# Side-chain swaps in an antibody Fv against GlvB

The target was the PTS EIIB type-1 domain of phosphotransferase enzyme IIB component GlvB from Shigella flexneri.

Target sequence (residues cited without a prefix): LDQAAGILQALGGVGNISSINNCATRLRIALHDMSQTLDDEVFKKLGAHGVFRSGDAIQVIIGLHVSQLREQLDSLINSHQSA

Starting Fv (heavy chain H: and light chain L:, each numbered sequentially): VH: EVQLVESGGGLVQPGGSLRLSCAASGFTFSSSWMNWVRQAPGKGLEWVGEIHSSKRGGTTHYAESVKGRFTISRDDSKNSLYLQMNSLKTEDTAVYYCARGIIIIRDGRVTSFYFDPWGQGTTVTVSS VL: DIVMTQTPLSLSVTPGQPASISCKSSQSLLDDDGTENLNWVLQKPGQSPQRLIYEASNLESGVPDRFSGSGSGTDFTLKISRVEAEDVGVYYCMQWSSGLTFGQGTKLEIK

This is the structural model for those sequences.
Amino acid sequence: LDQAAGILQALGGVGNISSINNCATRLRIALHDMSQTLDDEVFKKLGAHGVFRSGDAIQVIIGLHVSQLREQLDSLINSHQSA
Amino acid sequence: EVQLVESGGGLVQPGGSLRLSCAASGFTFSSSWMNWVRQAPGKGLEWVGEIHSSKRGGTTHYAESVKGRFTISRDDSKNSLYLQMNSLKTEDTAVYYCARGIIIIRDGRVTSFYFDPWGQGTTVTVSS
Amino acid sequence: DIVMTQTPLSLSVTPGQPASISCKSSQSLLDDDGTENLNWVLQKPGQSPQRLIYEASNLESGVPDRFSGSGSGTDFTLKISRVEAEDVGVYYCMQWSSGLTFGQGTKLEIK
């Protein structure tokens, strides 16, 4: 839960996220503005094994729990938007 | 020389608690991503949870079946991994393995994911 | 969670004969980059598990070429062209597409 909130902040907040999903061990996020993301070391201190940026997409390598983390992120995004 | 040795298994009643230990040697434990995996009698392997190195926040994650009841911790000064098991159920009966997780990333992609090494396991029996 | 279903759960094979093990996942294991996030693992008696096949069809270094893996999406097969005595143990398929789950295991025995 703290991990999800931290990653959301490191991505530039709810408003910066265009879409989010996951594969295997990675979060895959499309962003509106890559410059709003925090440094790779912030993601790593939040549990990421690595961060890869390409265009408007960012991939955060999380590990075995990535789908649970994506669901938590979805929940945080949805609760922010529906309020 | 890379070794993991579990200990602390035993017989415990439902609702009881037990603490497992995993002693590591032959690698830099403080940088490691560590996991617990269990195998119920006559059943397959089940991932229990993980703990990351302190450089990665020391974060823990758990399988839904044990979340809220089990706690993983580490003591890097003793090269030791722990599993605190509370509110044990008969379904928790299993051989418990500790395992070092290996993830290899090249060009922004995971090219390998596996456990190496595994310990030999310690048996936990939850029974009246 | 992704459920992995193996068949058969037990297999008794005459040495030199083939063996085949099926693994079915409840969801596709195909990653966005075309990778199948399925491994085959063998746990020999008294030993820790070892990886045999990664990404559904790739042989791990040091694994004899009588082992092969195939399949895609939700249906996967491990084949041993000629079973040898050292092949005894429990074979698991393992997915890492969403969390990590194993099949129930297939115990291979020599008869």
């Amino acid at each position: 839960l703290d991990q999800a909130a931290g990653i959301l902040q490191a991505l530039g907040g709810v408003g910066n996220i265009s879409s989010i999903n996951n594969c295997a061990t990675r979060l895959r996020i499309a962003l509106h503005d890559m410059s709003q993301t925090l440094d790779d070391e912030v993601f790593k201190k939040l549990g990421a094994h690595g961060v890869f940026r390409s265009g408007d997409a960012i991939q955060v390598i999380i590990g075995l729990h990535v789908s649970q983390l994506r669901e938590q992120l979805d929940s945080l995004i949805n609760s922010h938007q529906s309020a | 020389e890379v070794q993991l040795v579990e200990s602390g298994g035993g017989l415990v009643q439902p609702g009881g608690s037990l603490r497992l230990s995993c002693a590591a040697s032959g690698f830099t434990f403080s940088s490691s991503w560590m996991n617990w995996v269990r195998q119920a009698p006559g059943k397959g392997l089940e991932w229990v949870g993980e703990i990351h190195s302190s450089k990665r926040g020391g974060t823990t994650h758990y399988a839904e079946s044990v979340k809220g009841r089990f706690t993983i911790s580490r003591d890097d000064s003793k090269n030791s991994l722990y599993l605190q098991m509370n509110s044990l159920k008969t379904e928790d009966t299993a051989v418990y393995y500790c395992a070092r997780g290996i993830i290899i990333i090249r060009d922004g992609r995971v090219t390998s994911f596996y456990f190496d090494p595994w310990g030999q396991g310690t048996t936990v029996t939850v029974s009246s | 969670d992704i459920v992995m279903t193996q068949t058969p759960l037990s297999l008794s094979v005459t040495p030199g004969q083939p063996a085949s093990i099926s693994c079915k996942s409840s969801q596709s294991l195909l990653d966005d980059d075309g990778t199948e996030n399925l491994n085959w693992v063998l746990q020999k008696p008294g030993q820790s598990p070892q990886r045999l096949i990664y990404e559904a069809s790739n042989l791990e270094s040091g694994v004899p070429d009588r082992f092969s893996g195939s399949g895609s999406g939700t249906d996967f097969t491990l084949k041993i062209s000629r079973v040898e005595a050292e092949d005894v143990g429990v074979y698991y398929c393992m997915q890492w597409s969403s969390g990590l789950t194993f099949g129930q295991g297939t115990k291979l025995e020599i008869k």

All structures and effects on binding came from computed predictions, not from measurements.

## Design 1: L:p.Leu100Ile

Swapping leucine for isoleucine in CDR-L3 was predicted to be tolerated, and the starting design was retained. Both side chains rested against target Leu64. The two isomers share their size and hydrophobicity, so this contact seemed indifferent to where the side chain branched.

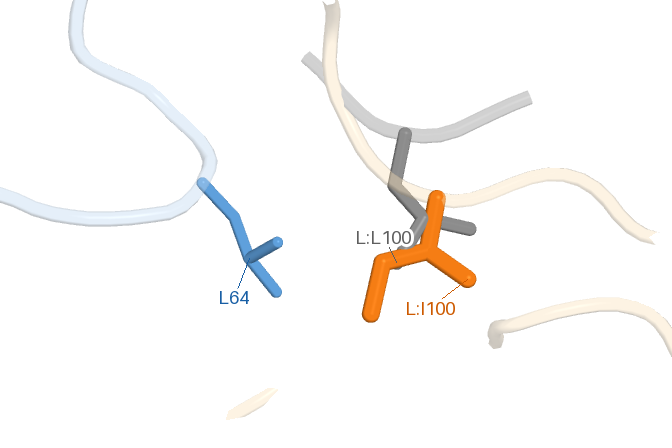
L:p.Leu100Ile beside target Leu64, with the old side chain in gray, the new one in orange and the target in blue. Here and below, any dashes link polar atoms that lie close in one sampled model; the description keeps to bonds found in a majority of the models.

## Design 2: H:p.Gly108Arg

With arginine replacing glycine in CDR-H3, the Fv was predicted to bind slightly better and became the best design so far. Glycine had grazed target Arg26, Phe52, Gln59 and Ile61, whereas arginine brushed Phe52, Arg53 and Gln59. These faint contacts offered no clear explanation for the small gain.

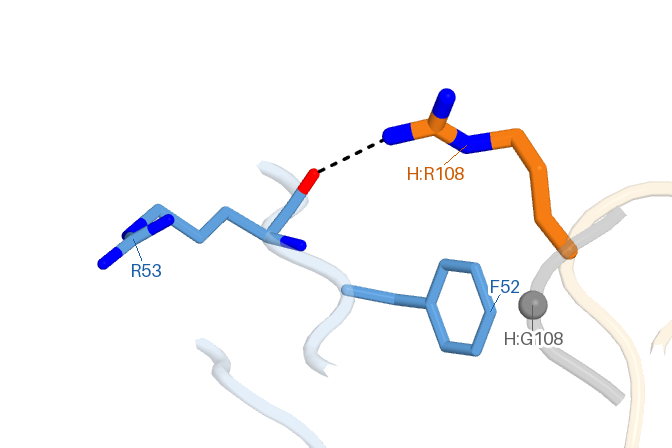
H:p.Gly108Arg near target Phe52 and Arg53.

## Design 3: H:p.Arg56Tyr/H:p.Tyr114Leu/L:p.Asp32Ser

These swaps in CDR-H2, CDR-H3 and CDR-L1 gave a poorer predicted binder and were dropped. H:Arg56 had lain against target Gly47 and His49, hydrogen-bonding to the backbone of Gly47 and Ala48. L:Asp32 had formed salt bridges with Arg26 and Arg28, while H:Tyr114 had made no lasting contact. The new complex could not be modelled reliably. Losing the aspartate's charge was a plausible cost, but it was not tested alone.

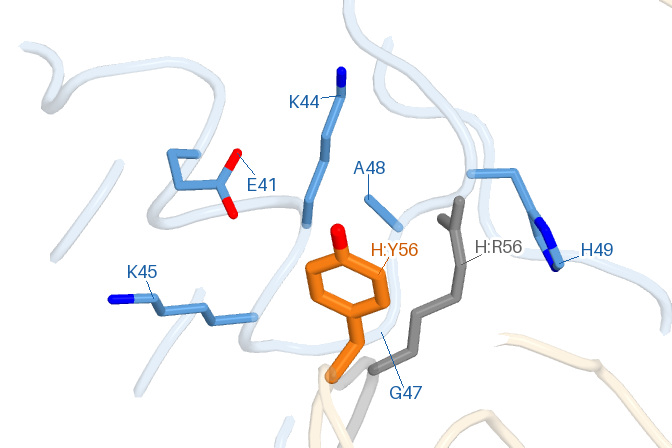
H:p.Arg56Tyr with target Lys44, Gly47, Ala48 and His49.

## Design 4: H:p.His52Tyr/H:p.Arg56Tyr/H:p.Arg108Glu

The design with two tyrosines in CDR-H2 and a glutamate in CDR-H3 was predicted to bind worse and was set aside. Beforehand, H:His52 had only skimmed target His49, Ile62 and His65, H:Arg56 had held the Gly47 loop, and H:Arg108 had lain near Phe52. No dependable arrangement emerged afterward, so the effects of aromatic bulk and altered charge could not be separated.

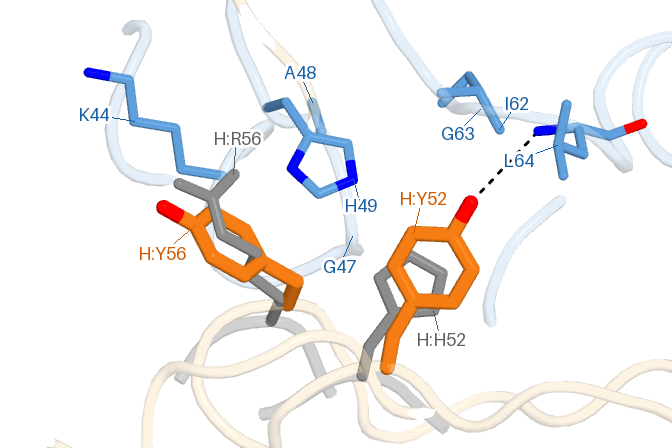
H:p.His52Tyr/H:p.Arg56Tyr with target Gly47, His49, Ile62 and Leu64.

## Design 5: L:p.Ser97Leu

Leucine in place of this CDR-L3 serine was predicted to be neutral and was not kept. A hydrogen bond between the backbones of L:Ser97 and target Ala24 gave way to nonpolar contact with the same loop residue. One interaction may have compensated for the other.

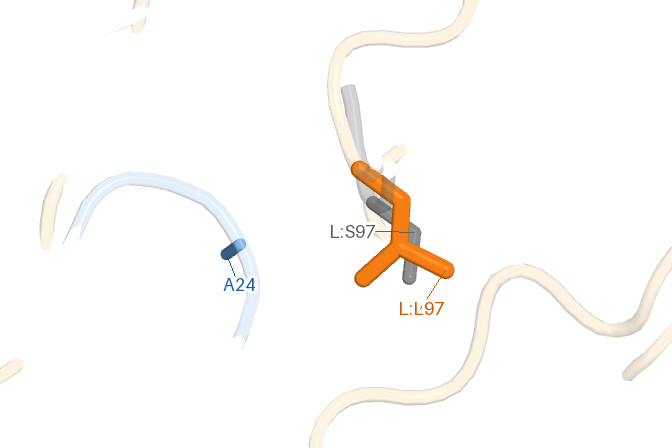
L:p.Ser97Leu next to target Ala24.

## Design 6: H:p.Trp33Leu

Reducing the CDR-H1 tryptophan to leucine left predicted binding about the same, and tryptophan stayed. Its broad ring had touched target His49 and Leu64, while leucine made no consistent contact. H:His52 settled against His49 and His65, perhaps making up for the loss.

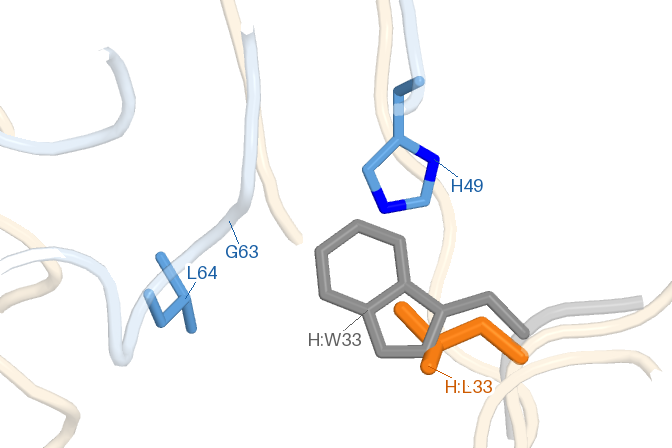
H:p.Trp33Leu with target His49, Gly63 and Leu64.

## Design 7: H:p.Arg56Tyr/H:p.Ile103Met/L:p.Ser98Arg

This combination across CDR-H2, CDR-H3 and CDR-L3 was predicted to bind more tightly, and all three swaps joined H:Arg108 in the best design so far.

H:Tyr56 preserved the backbone hydrogen bond to target Gly47 and lay along Lys44, Gly47, Ala48 and His49, a stretch running from helix to strand that a flat ring could cover. H:Met103 touched His49, as isoleucine had. Where serine had lacked a stable partner, L:Arg98 reached a target helix, forming a hydrogen bond to Ser67 and a salt bridge with Glu71, though it also approached the like-charged Arg70. This design alone could not assign the gain to any one swap.

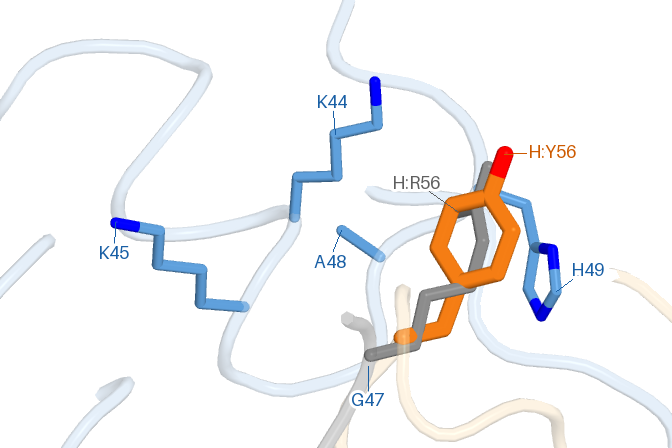
H:p.Arg56Tyr alongside target Lys44, Lys45, Gly47, Ala48 and His49.

## Design 8: H:p.Arg108Gly

Restoring glycine at this CDR-H3 position was predicted to be damaging, so arginine remained. H:Arg108 had by now come to rest on Phe52, in a target strand, whereas glycine only grazed Arg26, Phe52 and Ile61. Together with design 2, this suggested that a side chain able to reach the phenyl ring was useful.

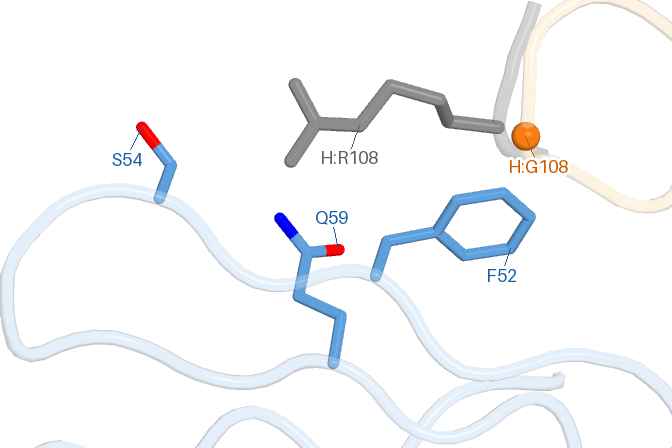
H:p.Arg108Gly with target Phe52, Ser54 and Gln59.

## Design 9: L:p.Arg98Tyr

The design with tyrosine at this CDR-L3 position was an equivalent predicted binder and was not adopted. Arginine's bonds to target Ser67 and Glu71 vanished, and tyrosine found no regular partner. Those bonds may have added little overall, possibly because repulsion from Arg70 offset them.

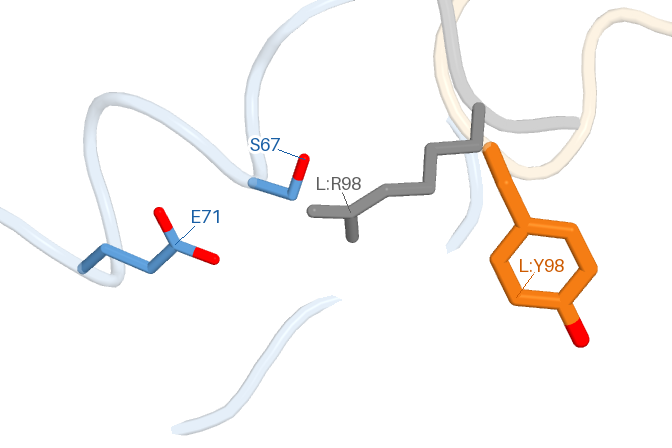
L:p.Arg98Tyr near target Ser67 and Glu71.

## Design 10: H:p.Val110Ser

A swap from valine to polar serine in CDR-H3 was predicted to be tolerated, without displacing the best design so far. Valine had leaned on target Thr25, while serine hydrogen-bonded through its backbone to Arg26. H:Met103 picked up contacts with Thr25 and Gly63, which may have replaced the lost packing.

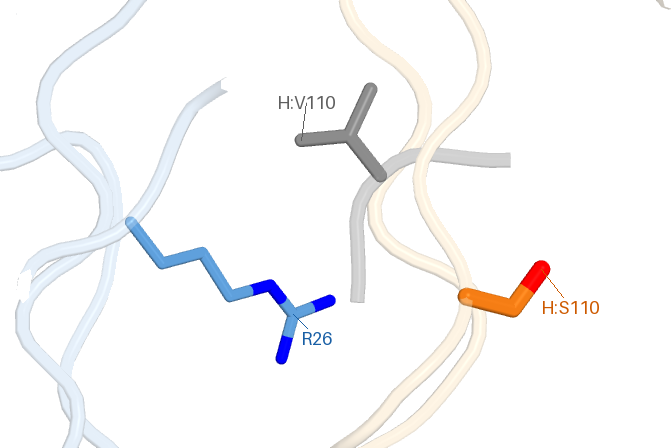
H:p.Val110Ser near target Arg26, with the old binder laid onto the new pose.

## Design 11: H:p.Arg108Met

Predicted binding hardly changed when methionine replaced this CDR-H3 arginine, and the swap was not carried forward. Both residues lay against target Phe52. Because methionine is long but uncharged, arginine's advantage over glycine probably came from its reach and hydrocarbon surface more than its charge.

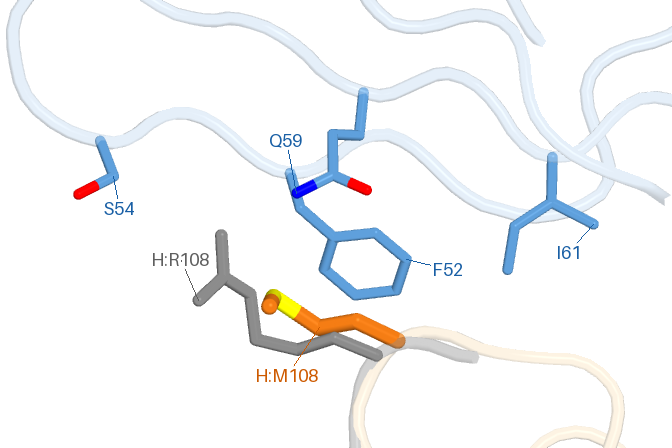
H:p.Arg108Met with target Phe52, Ser54, Gln59 and Ile61.

## Design 12: H:p.Lys55Tyr/H:p.Arg108Phe/H:p.Arg109Gln

With three basic residues replaced in CDR-H2 and CDR-H3, the Fv was predicted to bind slightly more weakly and was discarded. H:Lys55 had touched the like-charged target Lys44, and tyrosine met Lys45 instead. H:Phe108 maintained the Phe52 contact, and H:Gln109 brushed Arg26 and Ile61 as arginine had. Contacts also shifted elsewhere, leaving no evident single cause for the small decline.

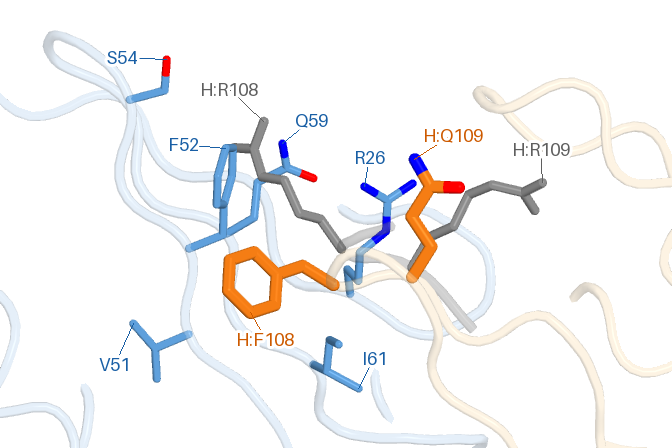
H:p.Arg108Phe/H:p.Arg109Gln with target Arg26, Phe52 and Ile61.

## Design 13: H:p.Glu50Thr/H:p.Arg108Ile/L:p.Asp33Gln

These swaps in CDR-H2, CDR-H3 and CDR-L1 produced a far poorer predicted binder, and none was kept. H:Glu50 had hydrogen-bonded to target His65, H:Arg108 had covered Phe52, and L:Asp33 had formed a salt bridge with Arg26. The altered Fv could not be placed on the target with confidence. Removing two carboxylates that had polar partners may have contributed, as may isoleucine's shorter reach.

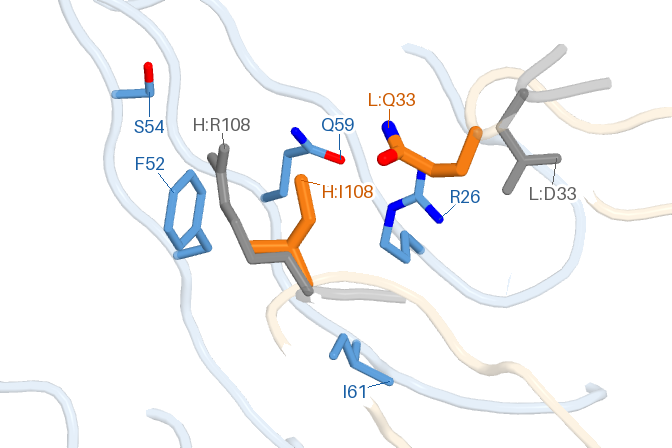
H:p.Arg108Ile/L:p.Asp33Gln with target Arg26, Phe52 and Ile61.

## Design 14: H:p.Val110Ile

Enlarging this CDR-H3 valine to isoleucine was predicted to be neutral, so valine stayed. Isoleucine held on to target Thr25 and also reached Ile61, but H:Ile105 lost its contacts with Ile61 and His49. The extra carbon appeared to redistribute packing without improving it.

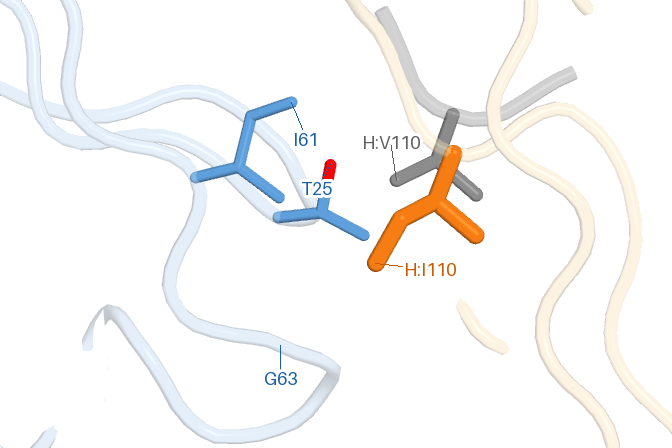
H:p.Val110Ile with target Thr25, Ile61 and Gly63.

## Design 15: H:p.Gly57Tyr

Tyrosine in place of this CDR-H2 glycine gave a design that was predicted to bind worse and was not retained. Glycine had just reached target Lys45, whereas tyrosine hydrogen-bonded to the backbone of Leu1. Meanwhile H:Trp33 parted from Leu64, H:Trp47 left His65, and H:His52 lost its bond to His49. Accommodating a bulky, less flexible residue may have cost more than the new contacts returned.

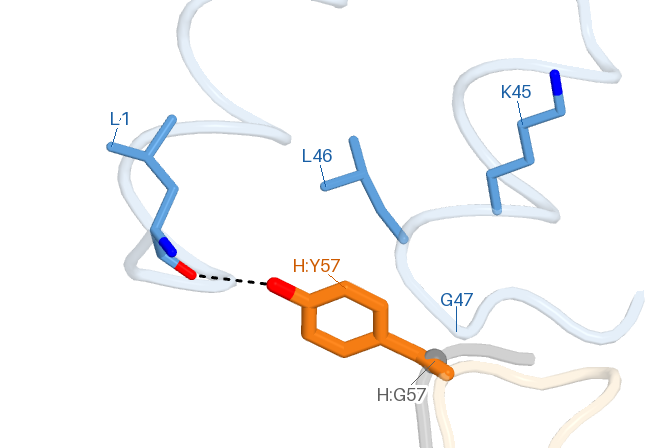
H:p.Gly57Tyr with target Leu1, Lys45, Leu46 and Gly47.

## Design 16: L:p.Arg98Ser

Returning this CDR-L3 position to serine was predicted to be tolerated, and the best design so far kept its arginine. The bonds to target Ser67 and Glu71 were lost, and serine formed nothing lasting in their place. Since L:Arg98 again seemed dispensable, the gain in design 7 more likely came from H:Tyr56, H:Met103 or both.

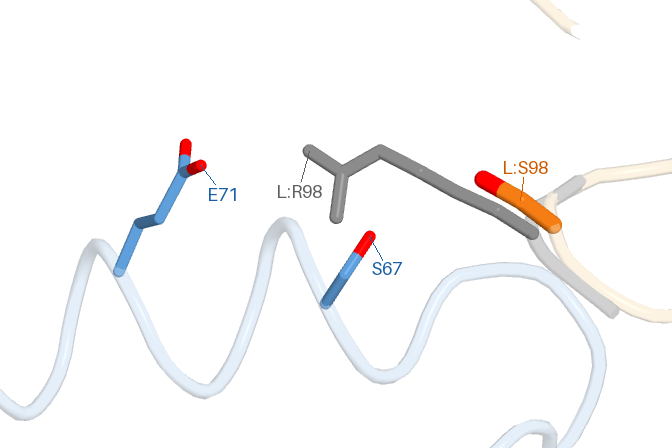
L:p.Arg98Ser near target Ser67 and Glu71.

## Design 17: H:p.Phe113Leu

With leucine replacing phenylalanine in CDR-H3, the Fv was predicted to bind far better and became the best design so far. Both residues sat against target Leu64, and L:Trp96 lost its own contact with that residue. The contacts did not explain so large a gain. One possibility was that a smaller aliphatic side chain fitted the Leu64 loop more comfortably than a rigid ring.

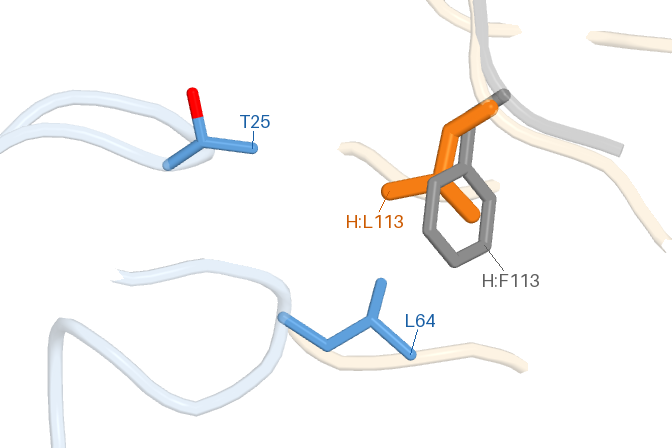
H:p.Phe113Leu with target Thr25 and Leu64.

## Design 18: H:p.Trp33His/H:p.Arg108Gly/L:p.Asn37Ala

Shrinking these side chains in CDR-H1, CDR-H3 and CDR-L1 was predicted to be severely damaging, and the design was dropped. H:His33 traded tryptophan's contact with target Leu64 for packing and a hydrogen bond at His49. H:Gly108 retained only a trace of the Phe52 contact, and L:Ala37 lost asparagine's light touch on Ala24. Nearby, H:His52 and H:Tyr56 lost their hydrogen bonds to His49 and Gly47. Glycine had been unfavorable alone in design 8, but its share of this loss was unknown.

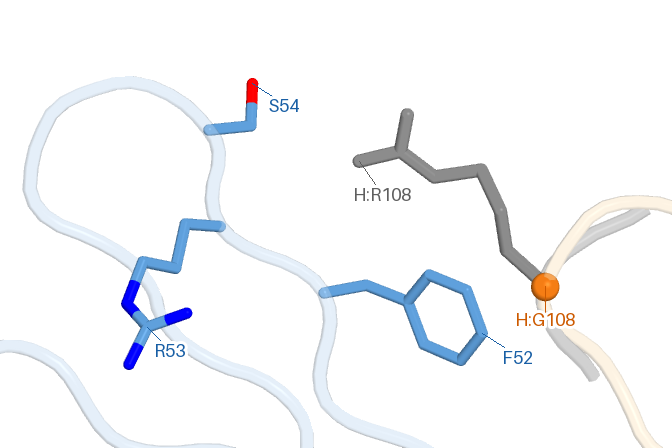
H:p.Arg108Gly with target Phe52, Arg53 and Ser54.

## Design 19: H:p.Gly57Lys/H:p.Arg109Tyr/H:p.Leu113Tyr

The Fv carrying these CDR-H2 and CDR-H3 swaps was predicted to bind far more weakly and was not adopted. H:Gly57 had skirted target Lys44 and Lys45, H:Arg109 had lain along Arg26, and H:Leu113 had met Leu64. The resulting complex was too uncertain to interpret. Designs 15 and 17 cast suspicion on added bulk at H:Gly57 and H:Leu113, although any of the three swaps could have contributed.

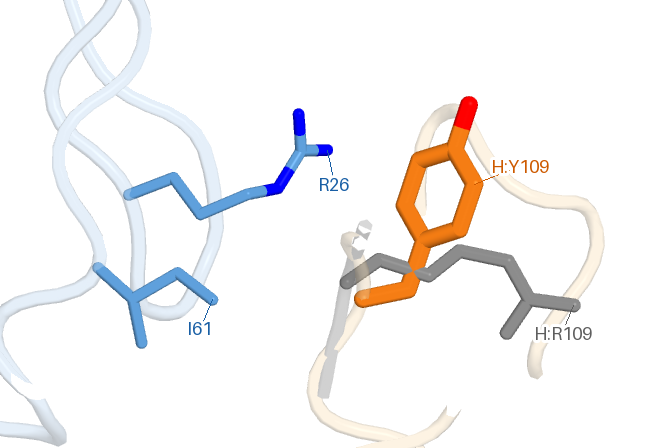
H:p.Arg109Tyr near target Arg26 and Ile61.

## The final design: H:p.Arg56Tyr/H:p.Ile103Met/H:p.Gly108Arg/H:p.Phe113Leu/L:p.Ser98Arg

Design 17 was the best overall and a far better predicted binder than the starting Fv. Its interface was modelled with moderate confidence.

Final sequence: VH: EVQLVESGGGLVQPGGSLRLSCAASGFTFSSSWMNWVRQAPGKGLEWVGEIHSSKYGGTTHYAESVKGRFTISRDDSKNSLYLQMNSLKTEDTAVYYCARGIMIIRDRRVTSLYFDPWGQGTTVTVSS VL: DIVMTQTPLSLSVTPGQPASISCKSSQSLLDDDGTENLNWVLQKPGQSPQRLIYEASNLESGVPDRFSGSGSGTDFTLKISRVEAEDVGVYYCMQWSRGLTFGQGTKLEIK

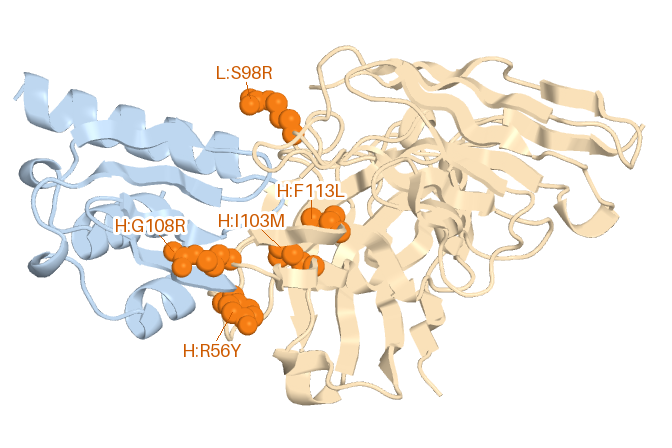
The whole final complex, with the target in pale blue, the binder in pale orange and the side chains that differ from the start as orange spheres.

## What the predictions favored against GlvB

The predictions favored hydrophobic cover for target Leu64, supplied by H:Leu113, H:Trp33 and L:Leu100. The strongest isolated preference was for H:Leu113 over phenylalanine. Target Phe52 called for a long side chain, with H:Arg108 and methionine serving about equally.

Around target Gly47 and His49, aromatic H:Tyr56 and flexible, nonpolar H:Met103 were favored together, though their contributions were never separated. H:His52 added a hydrogen bond to His49, and H:Ile105 spanned His49 and Ile61. Acidic L:Asp32 complemented target Arg26 and Arg28. There was more latitude at H:Trp33, H:Val110, L:Ser97, L:Arg98 and L:Leu100, where the single swaps tried were predicted to be tolerated.

The predictions argued against reducing H:Arg108 to glycine, replacing H:Gly57 with a bulky residue, or putting an aromatic ring in place of H:Leu113. Removing the charges of H:Glu50, L:Asp32 or L:Asp33 also looked risky, although that evidence came only from combined swaps.